Nanobody variants against an Actinomycetes GNAT family N-acetyltransferase

The target was a GNAT family N-acetyltransferase from Actinomycetes. The site comprised a largely hydrophobic patch of beta strands, the neighbouring loops and a short stretch of helix.

Target sequence: MAVEIVDVPEARRFEARLTGEGGEDGEDGEGGEGAGEKPRVAGYAEYLRTPELIVFVHTEVDPDREGQGIGSSLARVSLDAAREAGLRVLATCPFYAGWIGRHPEYADLLYQSRSRVTD

Starting nanobody: EVQLLESGGGLVQPGGSLRLSCAASGFTLSDHNMSWVRQAPGKGPEWVSGIIAGSDNSYYARSVEGRFTISRDNSKNTLYLQMNSLRAEDTAVYYCAKPSEGSSDLGDPSGLHRGQGTLVTVSS

Predicted complex (target, then binder):
């Protein structure tokens, strides 16, 4: 089973897509007509994008796929893409915030808010 | 019907301050990722600031960081932009903006619901 991370701007997220796995779940129950349909999405990272920064707001990984590095793949690919695009990163999503804390090579991307926002 | 009404613009000297308001109707403002964009004469639209739905997390363009503050008052369904230390290059029509469904690029005005704007002129 291979995992491919794909930016899907029309859905405002990076998707972790499983390739080479048709699986029983490839035939979603409702409708059931999608033979040879899209790869299964095992996780995603939702974002908002501006010309200067990208805001990661929510991350979800299929519970059945935890421990397979899907979240780390989402983070690594999306943060590499942000660096290549010259974007700063705001991580309001707890997964991204914690992940970046454990991977200091990405800390230079972090946006520092100067608003007086109280949580 | 979704409506956004910006106000608070005017003529101000460099170094001065203004507070812009955006009264929203037809939707609950705090349920949406709201932003301010501006358009200077003869230039394309420029994203200025954003605030995340359901939270007080805010973020800013480099050109306004440290000088501008976005906020909202949910009881009045109103978005604000506090602008301090204004410069001549801040002269623009300012728009309150709500992303259209399916839009991911807050810097692209074609994907934004916005009001008529309010003019800010910074001149000595």
């Amino acid at each position: 089973m291979a995992v491919e991370i794909v930016d899907v701007p029309e859905a405002r997220r990076f998707e972790a897509r499983l390739t080479g796995e048709g699986g029983e779940d490839g035939e979603d129950g409702e409708g059931g007509e999608g033979a040879g349909e899209k790869p299964r999405v095992a996780g995603y990272a939702e974002y908002l994008r501006t010309p200067e920064l990208i805001v990661f707001v929510h991350t979800e990984v299929d519970p059945d796929r935890e421990g397979q590095g899907i979240g780390s793949s989402l983070a690594r690919v999306s943060l590499d893409a942000a660096r290549e695009a010259g974007l700063r990163v705001l991580a309001t999503c707890p997964f991204y915030a914690g992940w970046i804390g454990r991977h200091p090579e990405y800390a230079d991307l972090l946006y520092q808010s100067r608003s007086r926002v109280t949580d | 019907e979704v409506q956004l009404l910006e106000s608070g613009g005017g003529l101000v000297q460099p170094g001065g301050s203004l507070r812009l308001s955006c009264a929203a109707s037809g939707f609950t403002l705090s349920d949406h990722n709201m932003s301010w964009v501006r358009q200077a004469p003869g230039k394309g639209p420029e994203w200025v600031s954003g605030i995340i739905a359901g939270s007080d997390n805010s973020y800013y363009a480099r050109s306004v960081e440290g000088r501008f503050t976005i906020s909202r008052d949910n009881s009045k369904n109103t978005l604000y932009l506090q602008m301090n230390s204004l410069r001549a290059e801040d002269t623009a029509v300012y728009y309150c903006a709500k992303p259209s469904e399916g839009s991911s690029d807050l810097g692209d005005p074609s994907g934004l619901h916005r009001g008529q704007g309010t003019l800010v002129t910074v001149s000595s």

All structures and binding effects described here were predicted computationally, not measured in a laboratory. Numbering is sequential along each chain, and mutations always refer to the binder. The starting nanobody served as the first working design.

Design 1 was Asn57→Ser + Ser58→Thr + Ser103→Glu + Ser104→Ala. In CDR2, Asn57 had touched target Thr92, and Ser58 had hydrogen-bonded to target Ser113 and Ser115. In CDR3, both serines had lain by target Arg12, with Ser104 hydrogen-bonding to target Pro9 and Arg49. Predicted binding fell sharply. No reliable complex emerged, leaving the responsible mutation unclear.

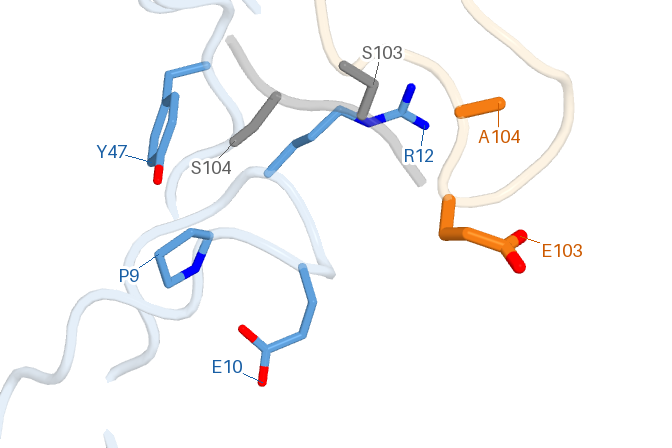
Ser104→Ala and Ser103→Glu overlaid on the earlier pose near target Pro9, Glu10 and Arg12, with old side chains gray, new ones orange and target residues blue. In every panel, a dashed line is a polar contact in that particular model; the text counts only contacts that most of the models share.

Design 2, Tyr59→Phe, altered a CDR2 ring that had rested against target Leu53, Val55, Leu90 and Tyr111. The model indicated that this likely enhanced binding. Phe59 kept those partners and added target Thr50, while framework Trp47 gained target Pro51 and Glu52. Losing the hydroxyl may have let the ring settle better into this hydrophobic patch. This became the working design.

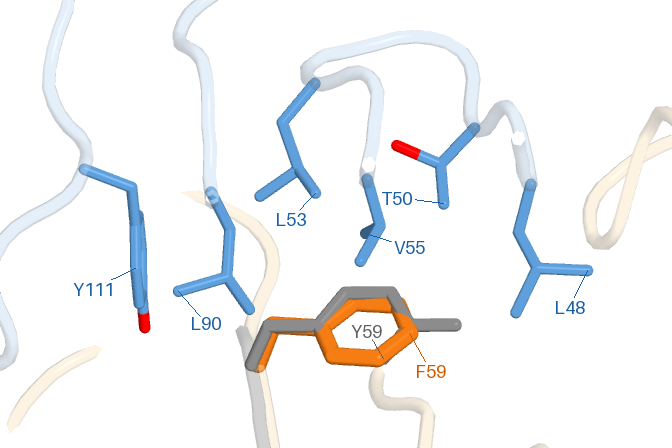
Tyr59→Phe among target Thr50, Leu53, Val55, Leu90 and Tyr111.

Design 3 was Asn33→Trp + Ile52→Tyr + Phe59→Val + Ser103→Asp. Asn33 had touched target Leu48, Ile52 had skirted the patch under Phe59, and Ser103 had grazed target Arg12. All told, the variant was predicted to bind far more weakly. It could not be placed reliably, perhaps because it removed a central ring while crowding the patch's edge.

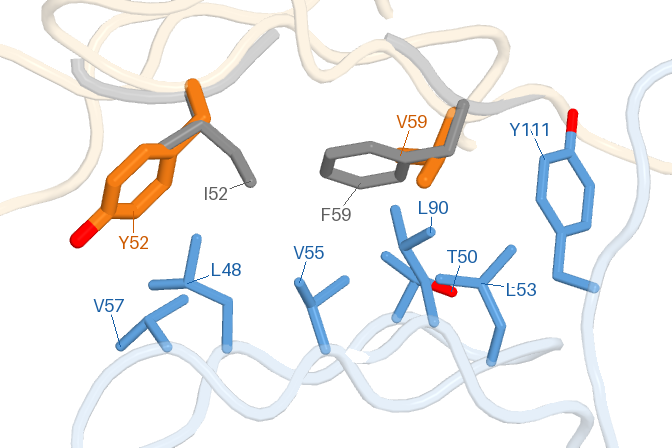
Phe59→Val and Ile52→Tyr overlaid on the earlier pose near target Leu53, Val55 and Val57.

Design 4, Pro99→Asp + Gly102→Glu, replaced a CDR3 proline without steady target contact and a glycine that had brushed target Pro9, Glu10 and Arg12. Computed affinity dropped far below the working design's. No dependable pose remained. Proline and glycine both influence backbone shape, so the loop may have changed conformation.

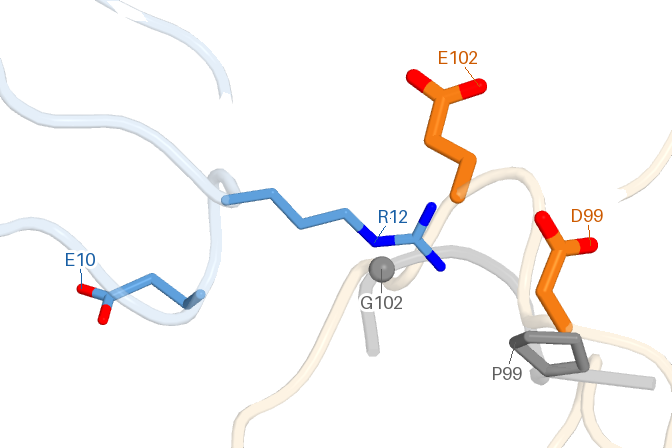
Gly102→Glu and Pro99→Asp overlaid on the earlier pose near target Glu10 and Arg12.

Design 5 was Leu106→Asp. This CDR3 leucine had leaned on target Thr50 and shared a backbone hydrogen bond with target Arg49. The predicted change in binding was a large decrease. The model found no convincing complex, possibly because a carboxylate was costly to bury where leucine had packed.

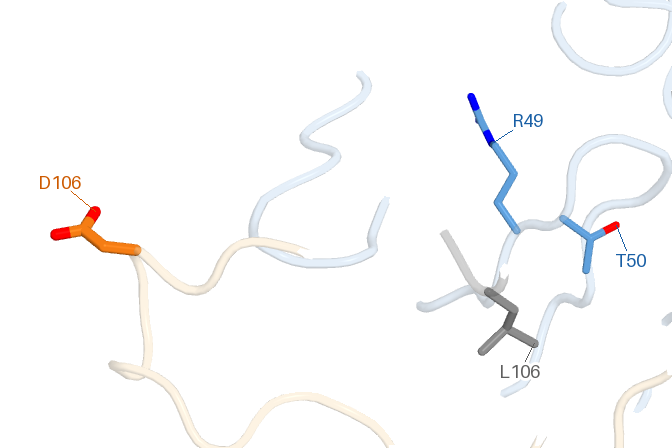
Leu106→Asp overlaid on the earlier pose beside target Arg49 and Thr50.

Design 6 was Asn57→Leu + Ser104→Gln. Asn57 had contacted target Thr92, and Ser104 target Arg12 and the Arg49 backbone. According to the model, the pair likely diminished binding. Leu57 met target Leu90 instead, and Gln104 target Leu48. Binder Phe59 and Leu106 lost target Thr50, and binder Trp47 lost target Glu52, suggesting a wider shift in the interface.

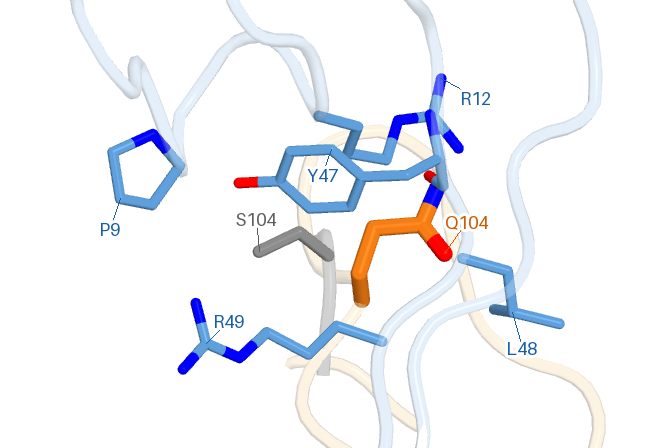
Ser104→Gln near target Arg12, Leu48 and Arg49.

Design 7 was Leu29→Ile + Ser30→Arg + Phe59→Tyr + Ser100→Asn. Only Phe59, on the hydrophobic patch, had held steady target contacts. Overall, the variant was expected to bind more weakly. The contacts gained in design 2 disappeared and the other new residues made none, which pointed to the restored hydroxyl without isolating it.

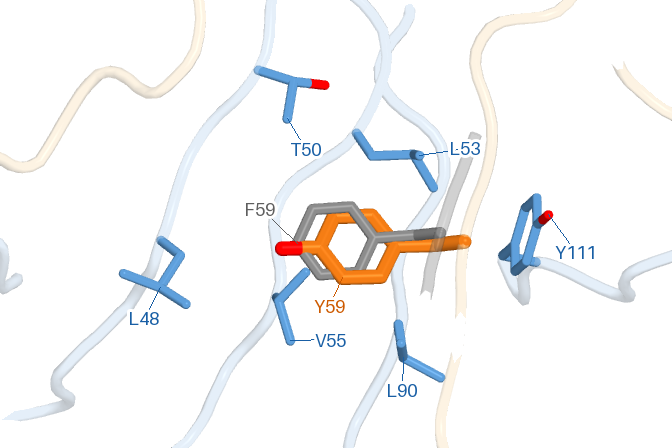
Phe59→Tyr among target Thr50, Leu53, Val55, Leu90 and Tyr111.

Design 8 was Pro99→Thr + Ser100→Ala + Ser103→Phe + Ser104→Phe. The first two positions had lacked steady contacts, while the others had adjoined target Arg12, with Ser104 also bonding to target Arg49. Modelled affinity decreased greatly relative to the working design. No trustworthy pose resulted; two bulky rings or the missing proline may have distorted CDR3.

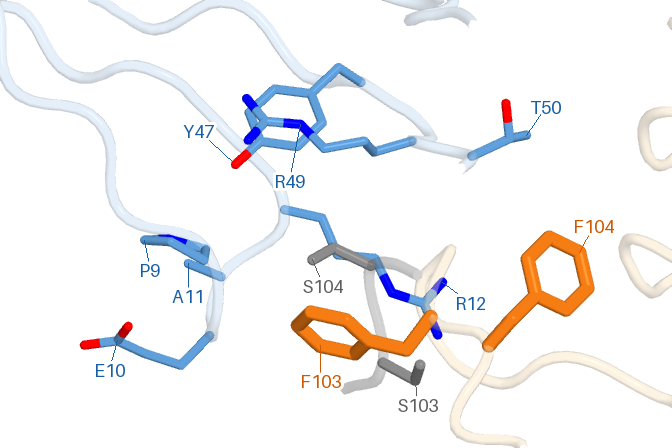
Ser104→Phe and Ser103→Phe overlaid on the earlier pose near target Pro9, Arg12 and Arg49.

Design 9, His32→Asn + Asn33→His, changed CDR1, where Asn33 had touched target Leu48 and His32 had no steady partner. Predicted binding increased. His33 still met target Leu48 and Asn32 stayed free, so the contacts did not explain the gain, although a ring might cover leucine better. Both mutations joined Phe59 in the working design.

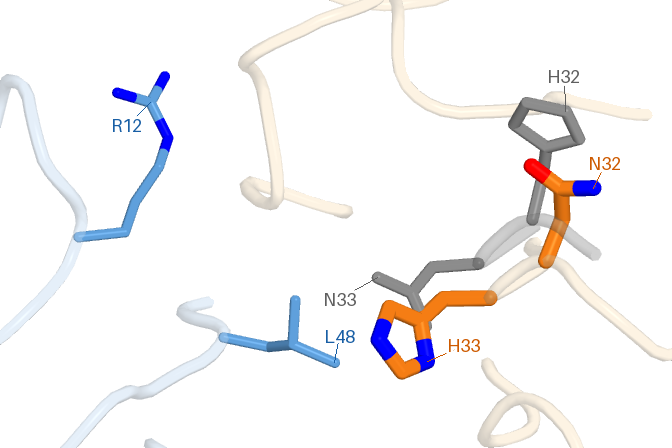
Asn33→His and His32→Asn with target Arg12 and Leu48.

Design 10 was Ile52→Trp, at a CDR2 residue that by then rested on target Val55. The model suggested greatly diminished binding. It gave no reliable placement, probably because the indole was too large for the space against the target's strands.

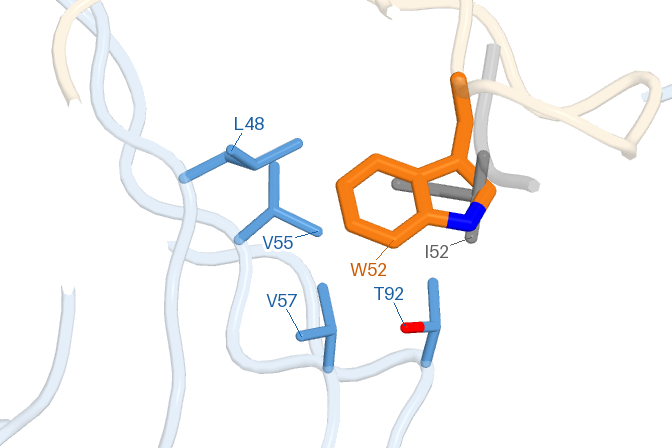
Ile52→Trp near target Leu48, Val55, Val57 and Thr92.

Design 11 was His33→Phe + Phe59→Pro + Gly102→Val + Gly107→Gln. His33 had touched target Leu48 and Phe59 the hydrophobic patch; Gly102 had skimmed target Arg12, and Gly107 target Arg49 to Pro51. Taken together, the mutations were predicted to weaken binding severely. No credible complex formed. Proline in place of the central ring was a plausible cause, as was losing the glycines.

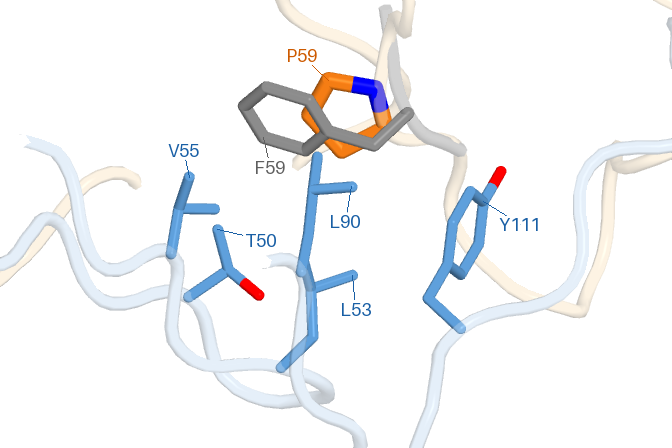
Phe59→Pro overlaid on the earlier pose among target Leu53, Val55, Leu90 and Tyr111.

Design 12, Leu106→His + Gly107→Tyr, replaced the leucine held against target Arg49 and Thr50 and the glycine that had grazed the same stretch. Expected affinity fell far below that of the working design. The pose became uncertain, suggesting that this close backbone approach tolerated added polarity or bulk poorly.

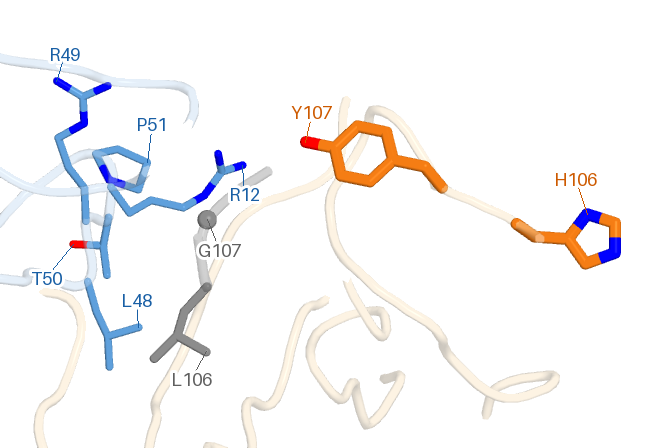
Gly107→Tyr and Leu106→His overlaid on the earlier pose beside target Arg49, Thr50 and Pro51.

Design 13 was Ile52→Val + Ser58→Val + Phe59→Tyr + Glu101→Pro. Ile52 and Phe59 had shared target Val55 in the patch, Ser58 by then only brushed target Tyr111, and Glu101 had no steady contact. The computed change in binding was an increase. Val52, Val58 and Pro101 touched the target only lightly, and Tyr59 lost target Thr50. Elsewhere, binder His33 gained target Val57, Ser100 made a backbone hydrogen bond to target Arg12, and Ser104 moved from target Arg12 to Pro9, while framework Glu65 lost its salt bridge with target Arg88. Proline may have favorably reshaped CDR3, though no mutation was isolated. All four entered the working design.

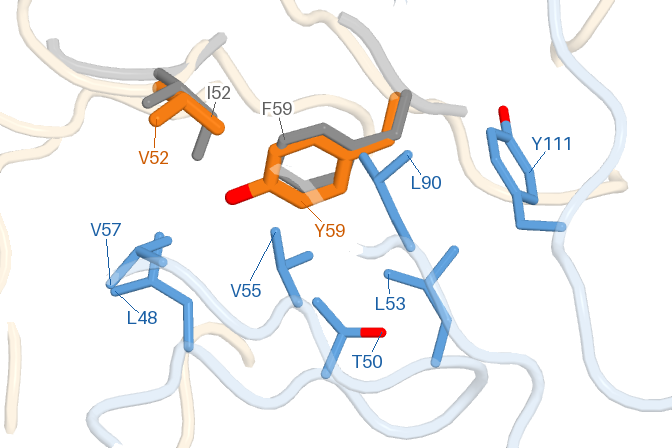
Phe59→Tyr and Ile52→Val near target Leu53, Val55, Val57 and Leu90.

Design 14 was Ser104→Ala, where the serine had rested on target Pro9. By the model's account, this likely had no appreciable effect on binding. Ala104 only grazed target Pro9 and Arg12, so the hydroxyl appeared dispensable here. The working design kept serine.

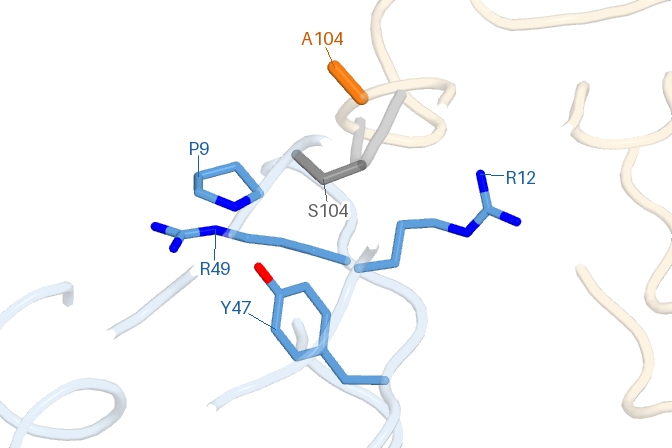
Ser104→Ala near target Pro9, Arg12, Tyr47 and Arg49.

Design 15 was Asn57→Ser + Val58→Thr + Ser103→Ala + Ser104→Ala. Asn57 had met target Thr92, Val58 had brushed target Leu90, Tyr111 and Ser113, and the serines had engaged target Arg12 and Pro9. On balance, the variant was predicted to bind about as well, and it was not carried forward. Contact with target Thr92 loosened, but Ala103 retained the backbone hydrogen bond to target Arg12. Design 1 had the same residues at these positions except for Glu103, which cast suspicion on that glutamate, although the backgrounds differed.

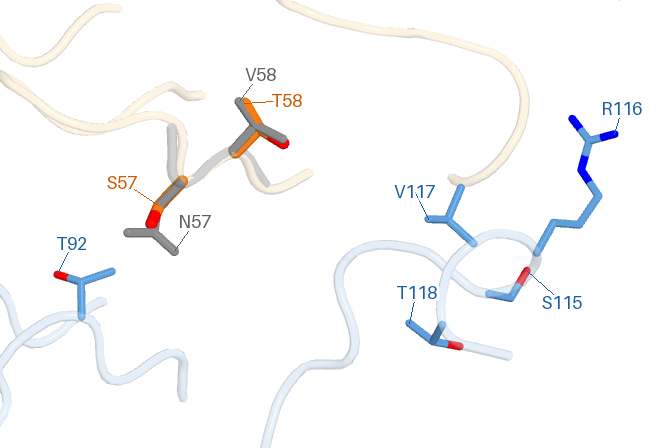
Val58→Thr and Asn57→Ser near target Thr92, Ser115 and Val117.

Design 16, Asp105→Gln, changed a CDR3 residue that had lightly touched target Arg49, Thr50 and Pro51. Computed affinity roughly matched the working design, which stayed unchanged. Gln105 lay more firmly against target Thr50 and Pro51, but this extra contact apparently added little.

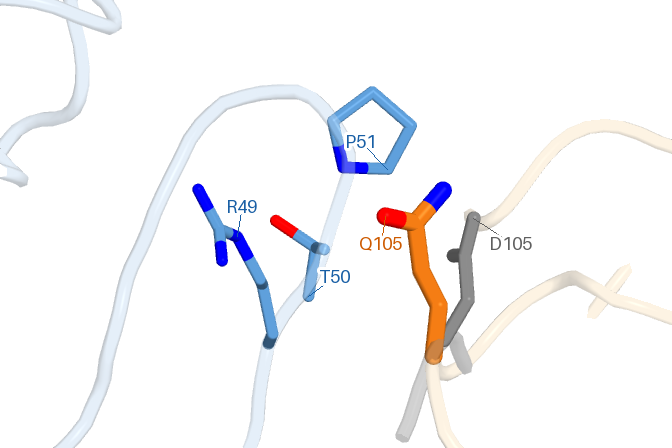
Asp105→Gln beside target Arg49, Thr50 and Pro51.

Design 17 was His33→Trp + Val58→Ser + Ser103→Asp + Ser104→Met. His33 had covered target Leu48 and Val57, Val58 had made only glancing contacts, and the serines had met target Arg12 and Pro9. Predicted binding decreased steeply. No dependable complex was found. Trp33 and Asp103 had also appeared in design 3, so excess bulk or misplaced charge may have contributed.

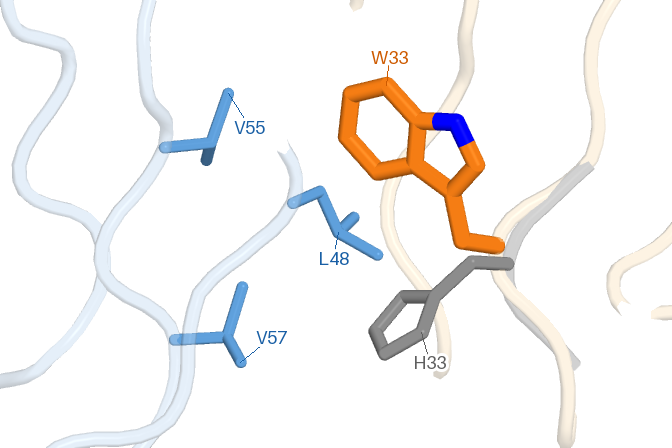
His33→Trp overlaid on the earlier pose near target Leu48, Val55 and Val57.

Design 13 ranked best overall, with predicted binding far better than the start. It differed by His32→Asn + Asn33→His + Ile52→Val + Ser58→Val + Glu101→Pro, position 59 having returned to tyrosine, and its interface was modelled with confidence.

Final sequence: EVQLLESGGGLVQPGGSLRLSCAASGFTLSDNHMSWVRQAPGKGPEWVSGIVAGSDNVYYARSVEGRFTISRDNSKNTLYLQMNSLRAEDTAVYYCAKPSPGSSDLGDPSGLHRGQGTLVTVSS

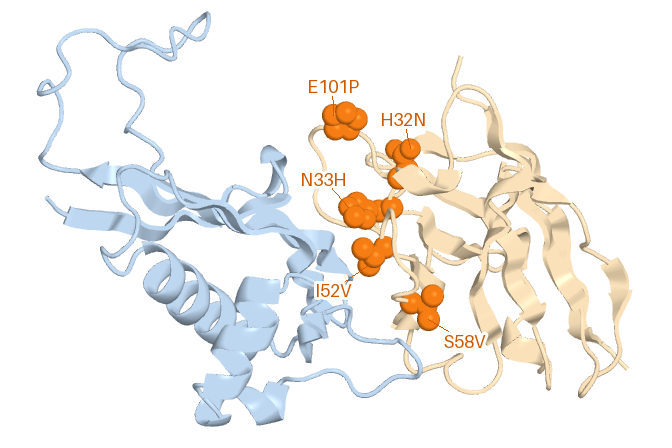
The whole final complex, with the target pale blue, the binder pale orange and side chains that differ from the start as orange spheres.

The predictions favored an aromatic ring at binder position 59 against target Leu53, Val55, Leu90 and Tyr111. Phenylalanine won the direct comparison, though tyrosine served in the best design. Beside it they favored histidine at 33 (introduced together with Asn32) over target Leu48 and Val57, and a modest aliphatic residue at 52. Binder Trp47, Asn57, Tyr60, Arg62 and Glu65 supplied surrounding contacts. CDR3 hydrogen-bonded through its backbone to target Glu10, Arg12 and Arg49, and fared best with prolines at 99 and 101, glycines at 102 and 107, small residues at 103 and 104, and leucine at 106. The clearest things to avoid were tryptophan at 52 and aspartate at 106. On evidence from combined mutations only, the predictions also disfavored tryptophan at 33, loss of the aromatic ring at 59, acidic residues at 102 or 103, and bulk at 104 or 107.